# Fitting a helical minibinder to an aromatic patch on DUF4327

An exposed aromatic patch bordered by charges poses a double problem: a binder must cover the greasy rings while leaving the nearby polar groups with partners or access to water. The target here, a DUF4327 domain-containing protein from Cyanobacteriota, presented such a site to a 72-residue minibinder. Every structure described, and every rise, fall or lack of change in binding, was computed rather than measured.

Target sequence: MAKTTTAAPLALHPMAKFQRQVTSLVESDVIKPTDKLWKIAFLFRDSWEHWKQELEEFEFSMQDPISDLLAVESWEEEL

Starting binder: NNSNLSSEELLEEILRIIRRIIIQILMEIGDRIYDELKKRIGPERAQRIVERLAIILTDILDRALEEIRRRA

The two are predicted to dock like this:
């Protein structure tokens, strides 16, 4: 029996918070939207393995451009 | 308010700037390592190695910066 995790959207979804942090890094010219997602590992040392796993669960490849992450409008589990 | 930085605040700002510069250099090195490795072992394995290097190198950097802060 699979349990469906329904996020309570009273606070930001964890991926929305991560997305916002990456957006800020792009706006500061630390990374470029054309860079591959694996480059973020240089910026999230202690938490990269966690965020990589989350990205893979949302069907991202670490070879995808950062702009793909930035384009997500909603972080629903039913993707 | 550009006249009242304490020496502690100045040190922290300098270390922050140094960290940013070194991280940019590490990312450049990572790109070059990735490009060479992918030719030999493919992009997927090359990516995993560079990701591990990223974590190791930034850990070393942060430990070195903390040691500099403690000695100041």
């Amino acid at each position: 029996m699979a349990k469906t995790t329904t996020a309570a959207p009273l606070a930001l979804h964890p991926m929305a918070k991560f997305q916002r942090q990456v957006t800020s890094l792009v706006e500061s010219d630390v990374i470029k939207p054309t860079d591959k997602l694996w480059k973020i590992a240089f910026l999230f040392r202690d938490s990269w393995e966690h965020w990589k796993q989350e990205l893979e669960e949302f069907e991202f490849s670490m070879q995808d451009p950062i702009s793909d992450l930035l384009a997500v409008e909603s972080w629903e589990e039913e993707l | 308010n550009n006249s009242n930085l304490s020496s502690e605040e100045l040190l922290e700002e300098i270390l922050r700037i140094i960290r940013r510069i070194i991280i940019q250099i590490l990312m450049e090195i990572g790109d070059r390592i990735y490009d060479e490795l992918k030719k030999r072992i493919g992009p997927e394995r090359a990516q995993r190695i560079v990701e591990r290097l990223a974590i190791i190198l930034t850990d070393i950097l942060d430990r070195a910066l903390e040691e500099i802060r403690r000695r100041a």

On the binder's first helix, L26 and M27 lay against the target's F42, Y34 met its W38, and D31 formed a salt bridge with its K39. On the second, binder residues Q47, V50, A54 and T58 covered the same rings, while E51 paired with target K52, and D59 and D62 with target R45. This design was the first lead, and all swaps below were in the binder.

## L26V/Q47W/T58Y

Computed binding went down sharply with L26V/Q47W/T58Y. In the current lead, L26 and T58 flanked the target's F42, and Q47 hydrogen-bonded to its Q63. The mutant could not be placed reliably, so a gap left by valine or crowding by the new rings could only be suspected.

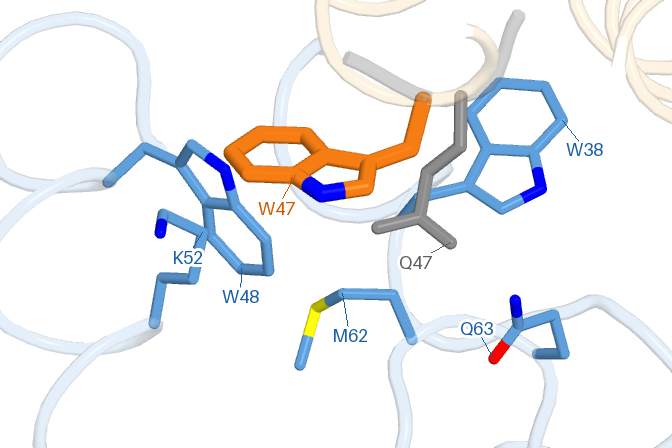
Q47W near target W38, M62 and Q63, with the old side chain gray, the new one orange and target residues blue. In every panel, a dashed line is a polar contact in that particular model; only those that persist from model to model count as bonds in the text.

## I23D/Q24K/D62G

The calculation disfavored I23D/Q24K/D62G. The new D23 lay against the target's nonpolar L43, and K24 moved a backbone hydrogen bond from target V30 to D29. Glycine removed the salt bridge from position 62 to target R45. Binder D59 also lost its bridge to that arginine, and E51 let go of target W48. Lost charge pairing was a plausible cost.

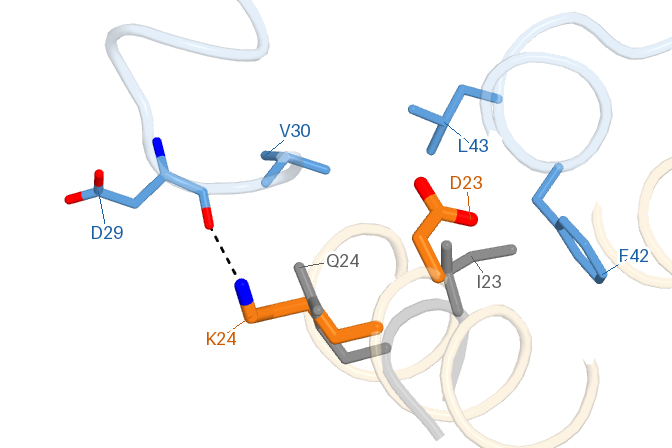
Q24K and I23D with target D29, V30, F42 and L43.

## R20H/M27I/I55L

R20H/M27I/I55L was predicted to be very harmful, and no dependable bound structure emerged. The binder's R20 had only grazed the target and I55 had rested on target R45, whereas M27 had reached among target I31, K39 and F42. Branched isoleucine may have fitted there less well than flexible methionine.

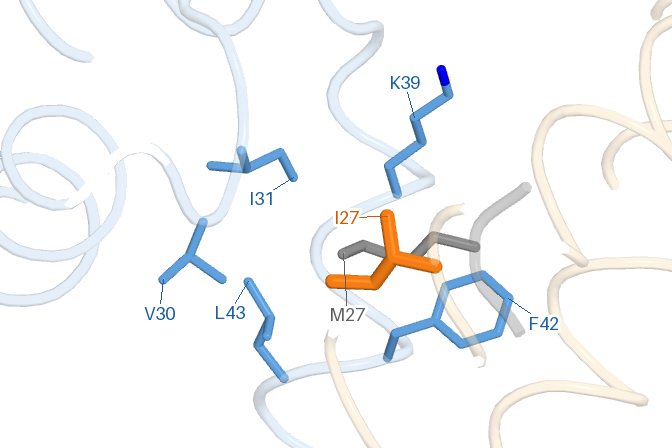
M27I beside target I31, K39 and F42.

## M27R/E28D/D31E

A large destabilization was predicted for M27R/E28D/D31E, whose binding geometry stayed uncertain. Binder E28 had no lasting partner to lose. Arginine, however, brought a charge to M27's largely nonpolar seat beside target K39, and lengthening D31 could have disturbed its salt bridge with that same lysine.

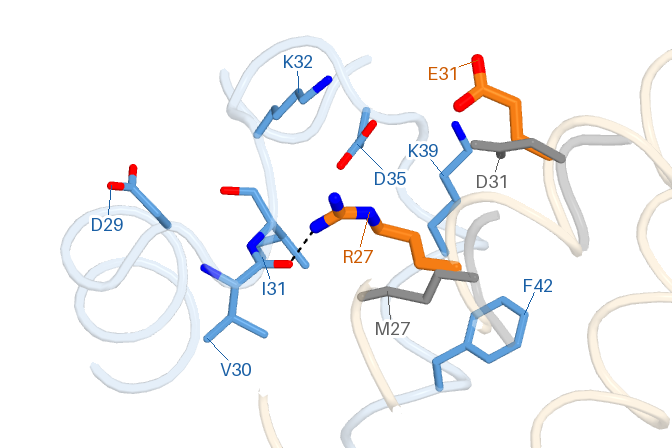
M27R and D31E near target I31, D35, K39 and F42.

## L26W/E51I/A54I

L26W/E51I/A54I was strongly disfavored by the calculation and yielded no trustworthy arrangement. Isoleucine could supply neither E51's hydrogen bond to target W48 nor its salt bridge to target K52. Enlarging L26 and A54, both already touching target F42, may also have pushed the surfaces apart.

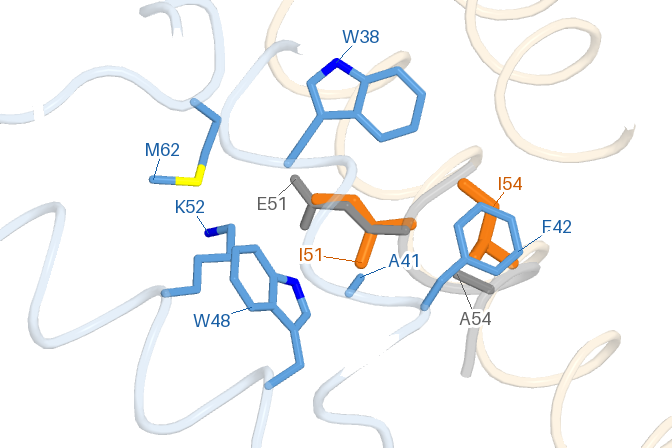
E51I and A54I among target A41, F42, W48 and K52.

## S3E/M27F/V50L

With S3E/M27F/V50L, computed binding fell steeply. The binder's S3 sat in a loop without steady target contact, so suspicion fell on the rigid ring replacing M27 and the extra bulk at V50, which had touched target W38 and F42. The model was too uncertain to check either idea.

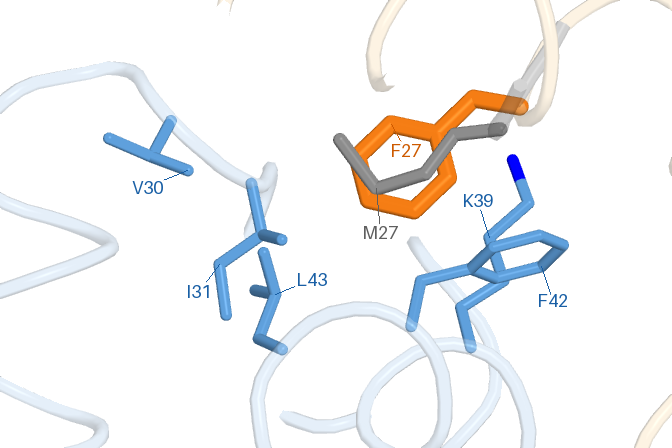
M27F with target I31, K39 and F42.

## R20Y/Q24K/G30A

Computed binding went up with R20Y/Q24K/G30A, and this mutant became the current lead. Y20 rested on target V30, which arginine had only brushed. K24 kept the hydrogen bond to that valine's backbone and added one to the backbone of target D29. A30 reached target W38 and F42, which glycine had hardly met, and binder I55 gained contact with target W48.

Alanine both supplies a methyl group and favors a helix, while lysine can donate hydrogen bonds to a loop's exposed carbonyls. Any of the swaps could have contributed, although Q24K had also appeared in a disfavored combination.

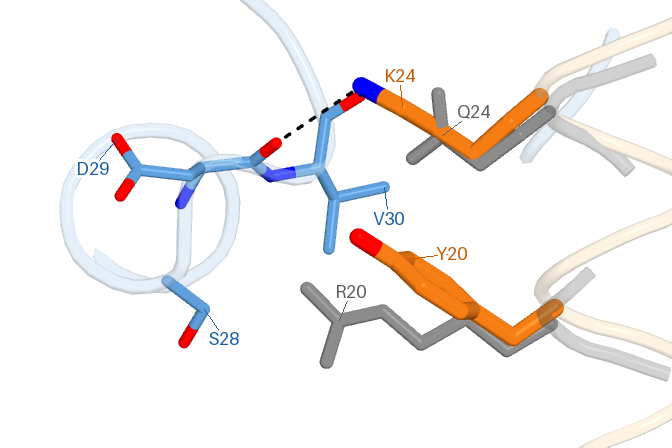
Q24K and R20Y beside target S28, D29 and V30.

## M27Y/Q47F/V50I

Made on the new lead, M27Y/Q47F/V50I was predicted to destabilize the complex greatly. M27 had touched target I31 and F42, while Q47 and V50 bordered target W38. No reliable placement was found, but all the replacements were bulkier, and phenylalanine could not reproduce glutamine's hydrogen bond to target Q63.

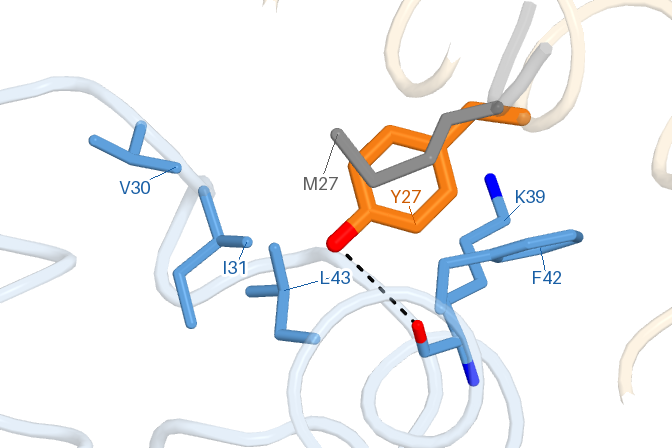
M27Y near target I31, K39 and F42.

## Y20W/Y34S/I55E

The calculation heavily disfavored Y20W/Y34S/I55E and left its contacts unresolved. Y20 had covered target V30, Y34 had met target W38 and Q63, and I55 had lain against target R45 and W48. Serine's short reach and a charge at the nonpolar position 55 might each have reduced coverage of the tryptophans.

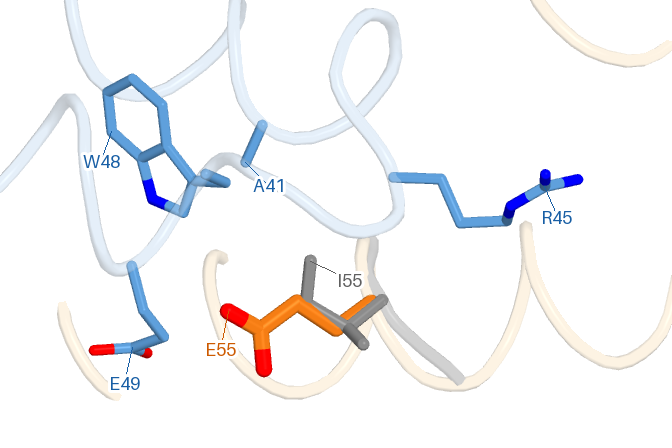
I55E with target A41, R45, W48 and E49.

## L26P/Y34F/Q47H

L26P/Y34F/Q47H sent computed binding far down. Many contacts survived: P26 still touched target F42, F34 still met target W38, and H47 retained glutamine's partners. However, position 34 lost target Q63, K24 lost its bond to target V30, and I55 left target R45. Proline may have strained the first helix, since it lacks the backbone hydrogen a helix needs.

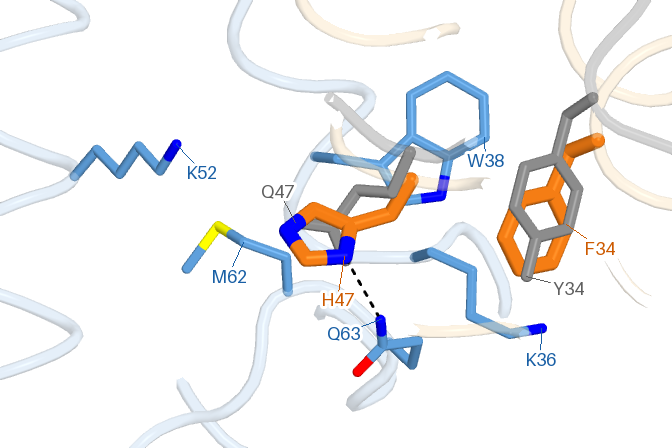
Q47H and Y34F around target W38, M62 and Q63.

## A30F/D31I/Y34F

The prediction for A30F/D31I/Y34F was severely harmful, with no credible bound model. Alanine had already reached target W38 and F42, so phenylalanine probably had little room there. The other swaps removed the groups that had bridged to target K39 and hydrogen-bonded to target Q63.

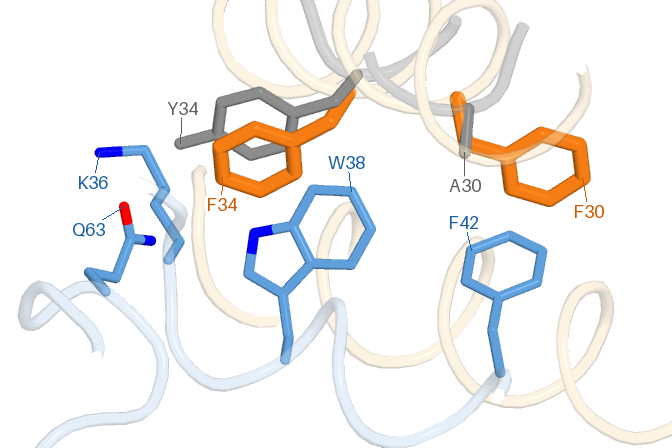
Y34F and A30F beside target K36, W38, F42 and Q63.

## Q47E/I55A/T58S

Q47E/I55A/T58S was expected to destabilize the complex substantially. It put a charge where Q47 had met target W38 and M62, and trimmed side chains that had contacted target F42, R45 and W48. Poorer burial was a reasonable guess, though the new contacts could not be established.

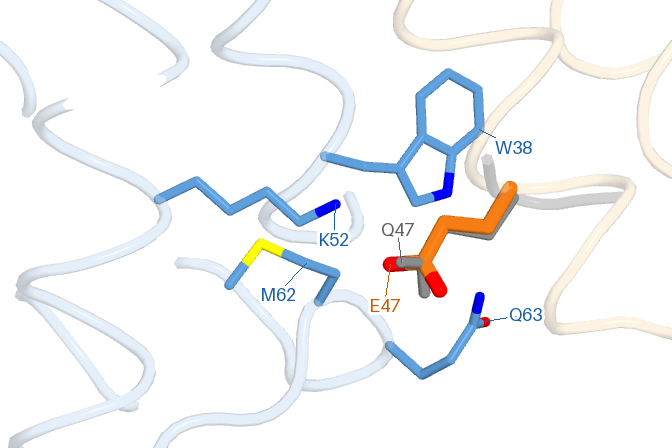
Q47E near target W38, K52, M62 and Q63.

## I23R/M27A/Q47E

Computed binding dropped a long way for I23R/M27A/Q47E, and the binder's position was unclear. Alongside the repeated charge at 47, alanine removed most of the side chain that had reached target I31 and F42. Arginine also replaced an isoleucine at the nonpolar fringe of target F42 and L43.

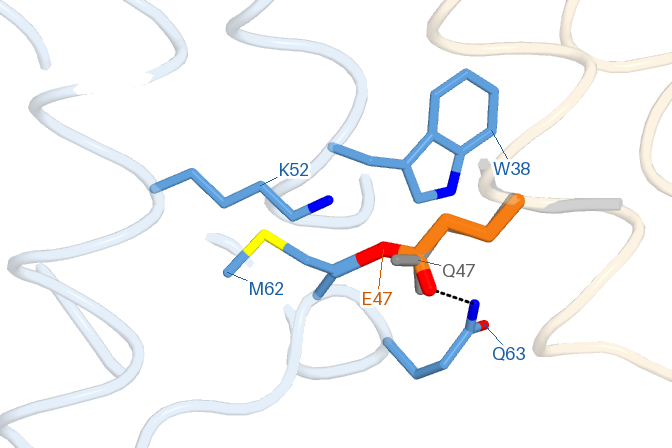
Q47E with target W38, M62 and Q63.

## N1S/I55L/D59E

N1S/I55L/D59E was favored by the calculation and became the current lead. Position 1 stayed out of the interface. L55 kept target R45 and W48 and also reached A41, while E59 still lay along that arginine but lost the salt bridge. Elsewhere, the backbone of binder P43 gained a hydrogen bond to target Q63, as E51 lost contact with target W38 and A54 with target A41.

Leucine's shape may have suited this hollow better, although no mutant isolated it. Its presence here suggested that the earlier predicted loss with R20H/M27I/I55L owed more to the accompanying swaps.

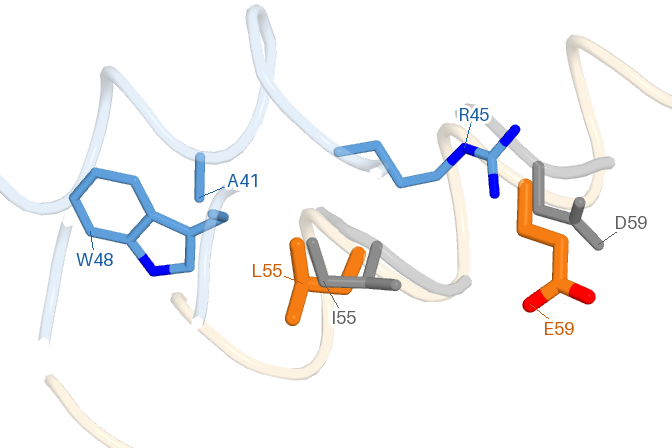
I55L and D59E beside target A41, R45 and W48.

## N2L/E28G/Y34E

N2L/E28G/Y34E was predicted to be harmless, with computed binding about level, so the current lead was kept. Positions 2 and 28 had no steady partners before or after. Y34 had leaned on target K36 and W38; glutamate kept the tryptophan contact and formed a salt bridge with the lysine, perhaps offsetting the lost ring. Binder E51 also regained target W38.

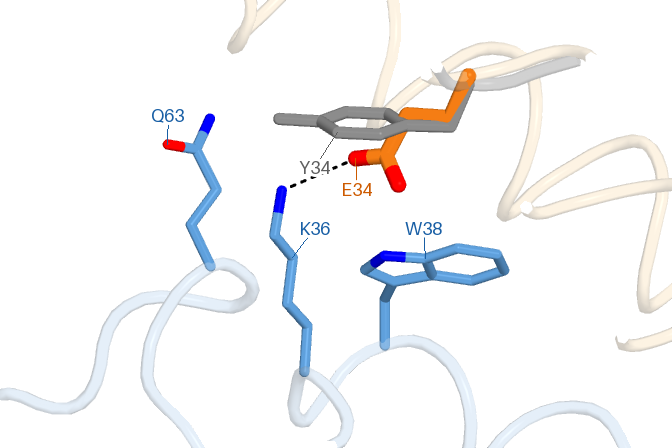
Y34E near target K36, W38 and Q63.

## K24I/P43R/Q47E

The calculation strongly disfavored K24I/P43R/Q47E. I24 lost the hydrogen bonds to the backbone of target D29 and V30, and R43 only skimmed target Q63. E47 hydrogen-bonded to that glutamine and kept target M62, but left target W38. Loosening at both edges of the site could explain the result.

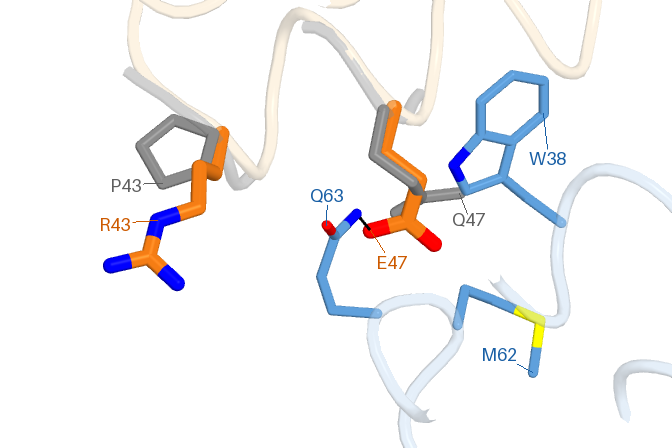
Q47E and P43R with target W38, M62 and Q63.

## The best design: N1S/R20Y/Q24K/G30A/I55L/D59E

The best design carried R20Y/Q24K/G30A and N1S/I55L/D59E forward. Its computed binding was far above that of the start, and its interface was modelled with confidence.

Final sequence: SNSNLSSEELLEEILRIIRYIIIKILMEIADRIYDELKKRIGPERAQRIVERLALILTEILDRALEEIRRRA

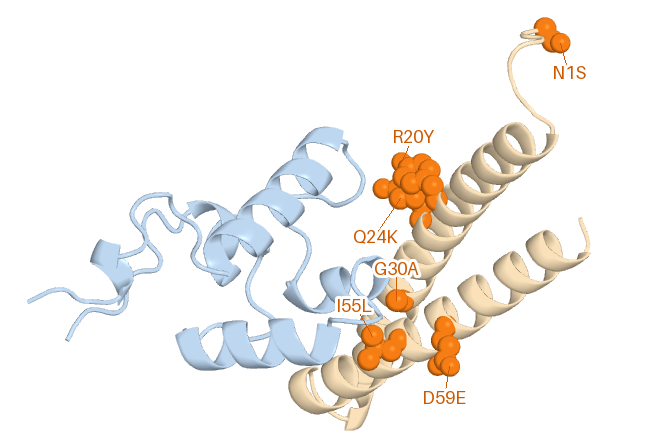
The whole final complex, with the target pale blue, the binder pale orange and side chains that differ from the start as orange spheres.

## What this target wants

Because swaps came in groups, preferences at single positions remain inferences. At the center, the predictions favored closely fitting, mostly nonpolar side chains: binder L26, M27, A30, V50, A54 and T58 over the target's W38 and F42, and L55 against its A41, R45 and W48. A neutral Q47 bordered target W38, M62 and Q63. Every mutant that changed binder L26, M27, Q47 or V50 was strongly disfavored.

At the rim, they favored Y20 on target V30, a hydrogen-bond donor such as K24 for the adjoining backbone, and acids at binder positions 31, 51 and 62 facing target K39, K52 and R45. Position 34 accepted tyrosine or glutamate, and the salt bridge from position 59 appeared dispensable.

The predictions argued against adding large rings or charges to the center, trimming the side chains that covered it, putting proline inside the first helix, or stripping the rim of its polar partners.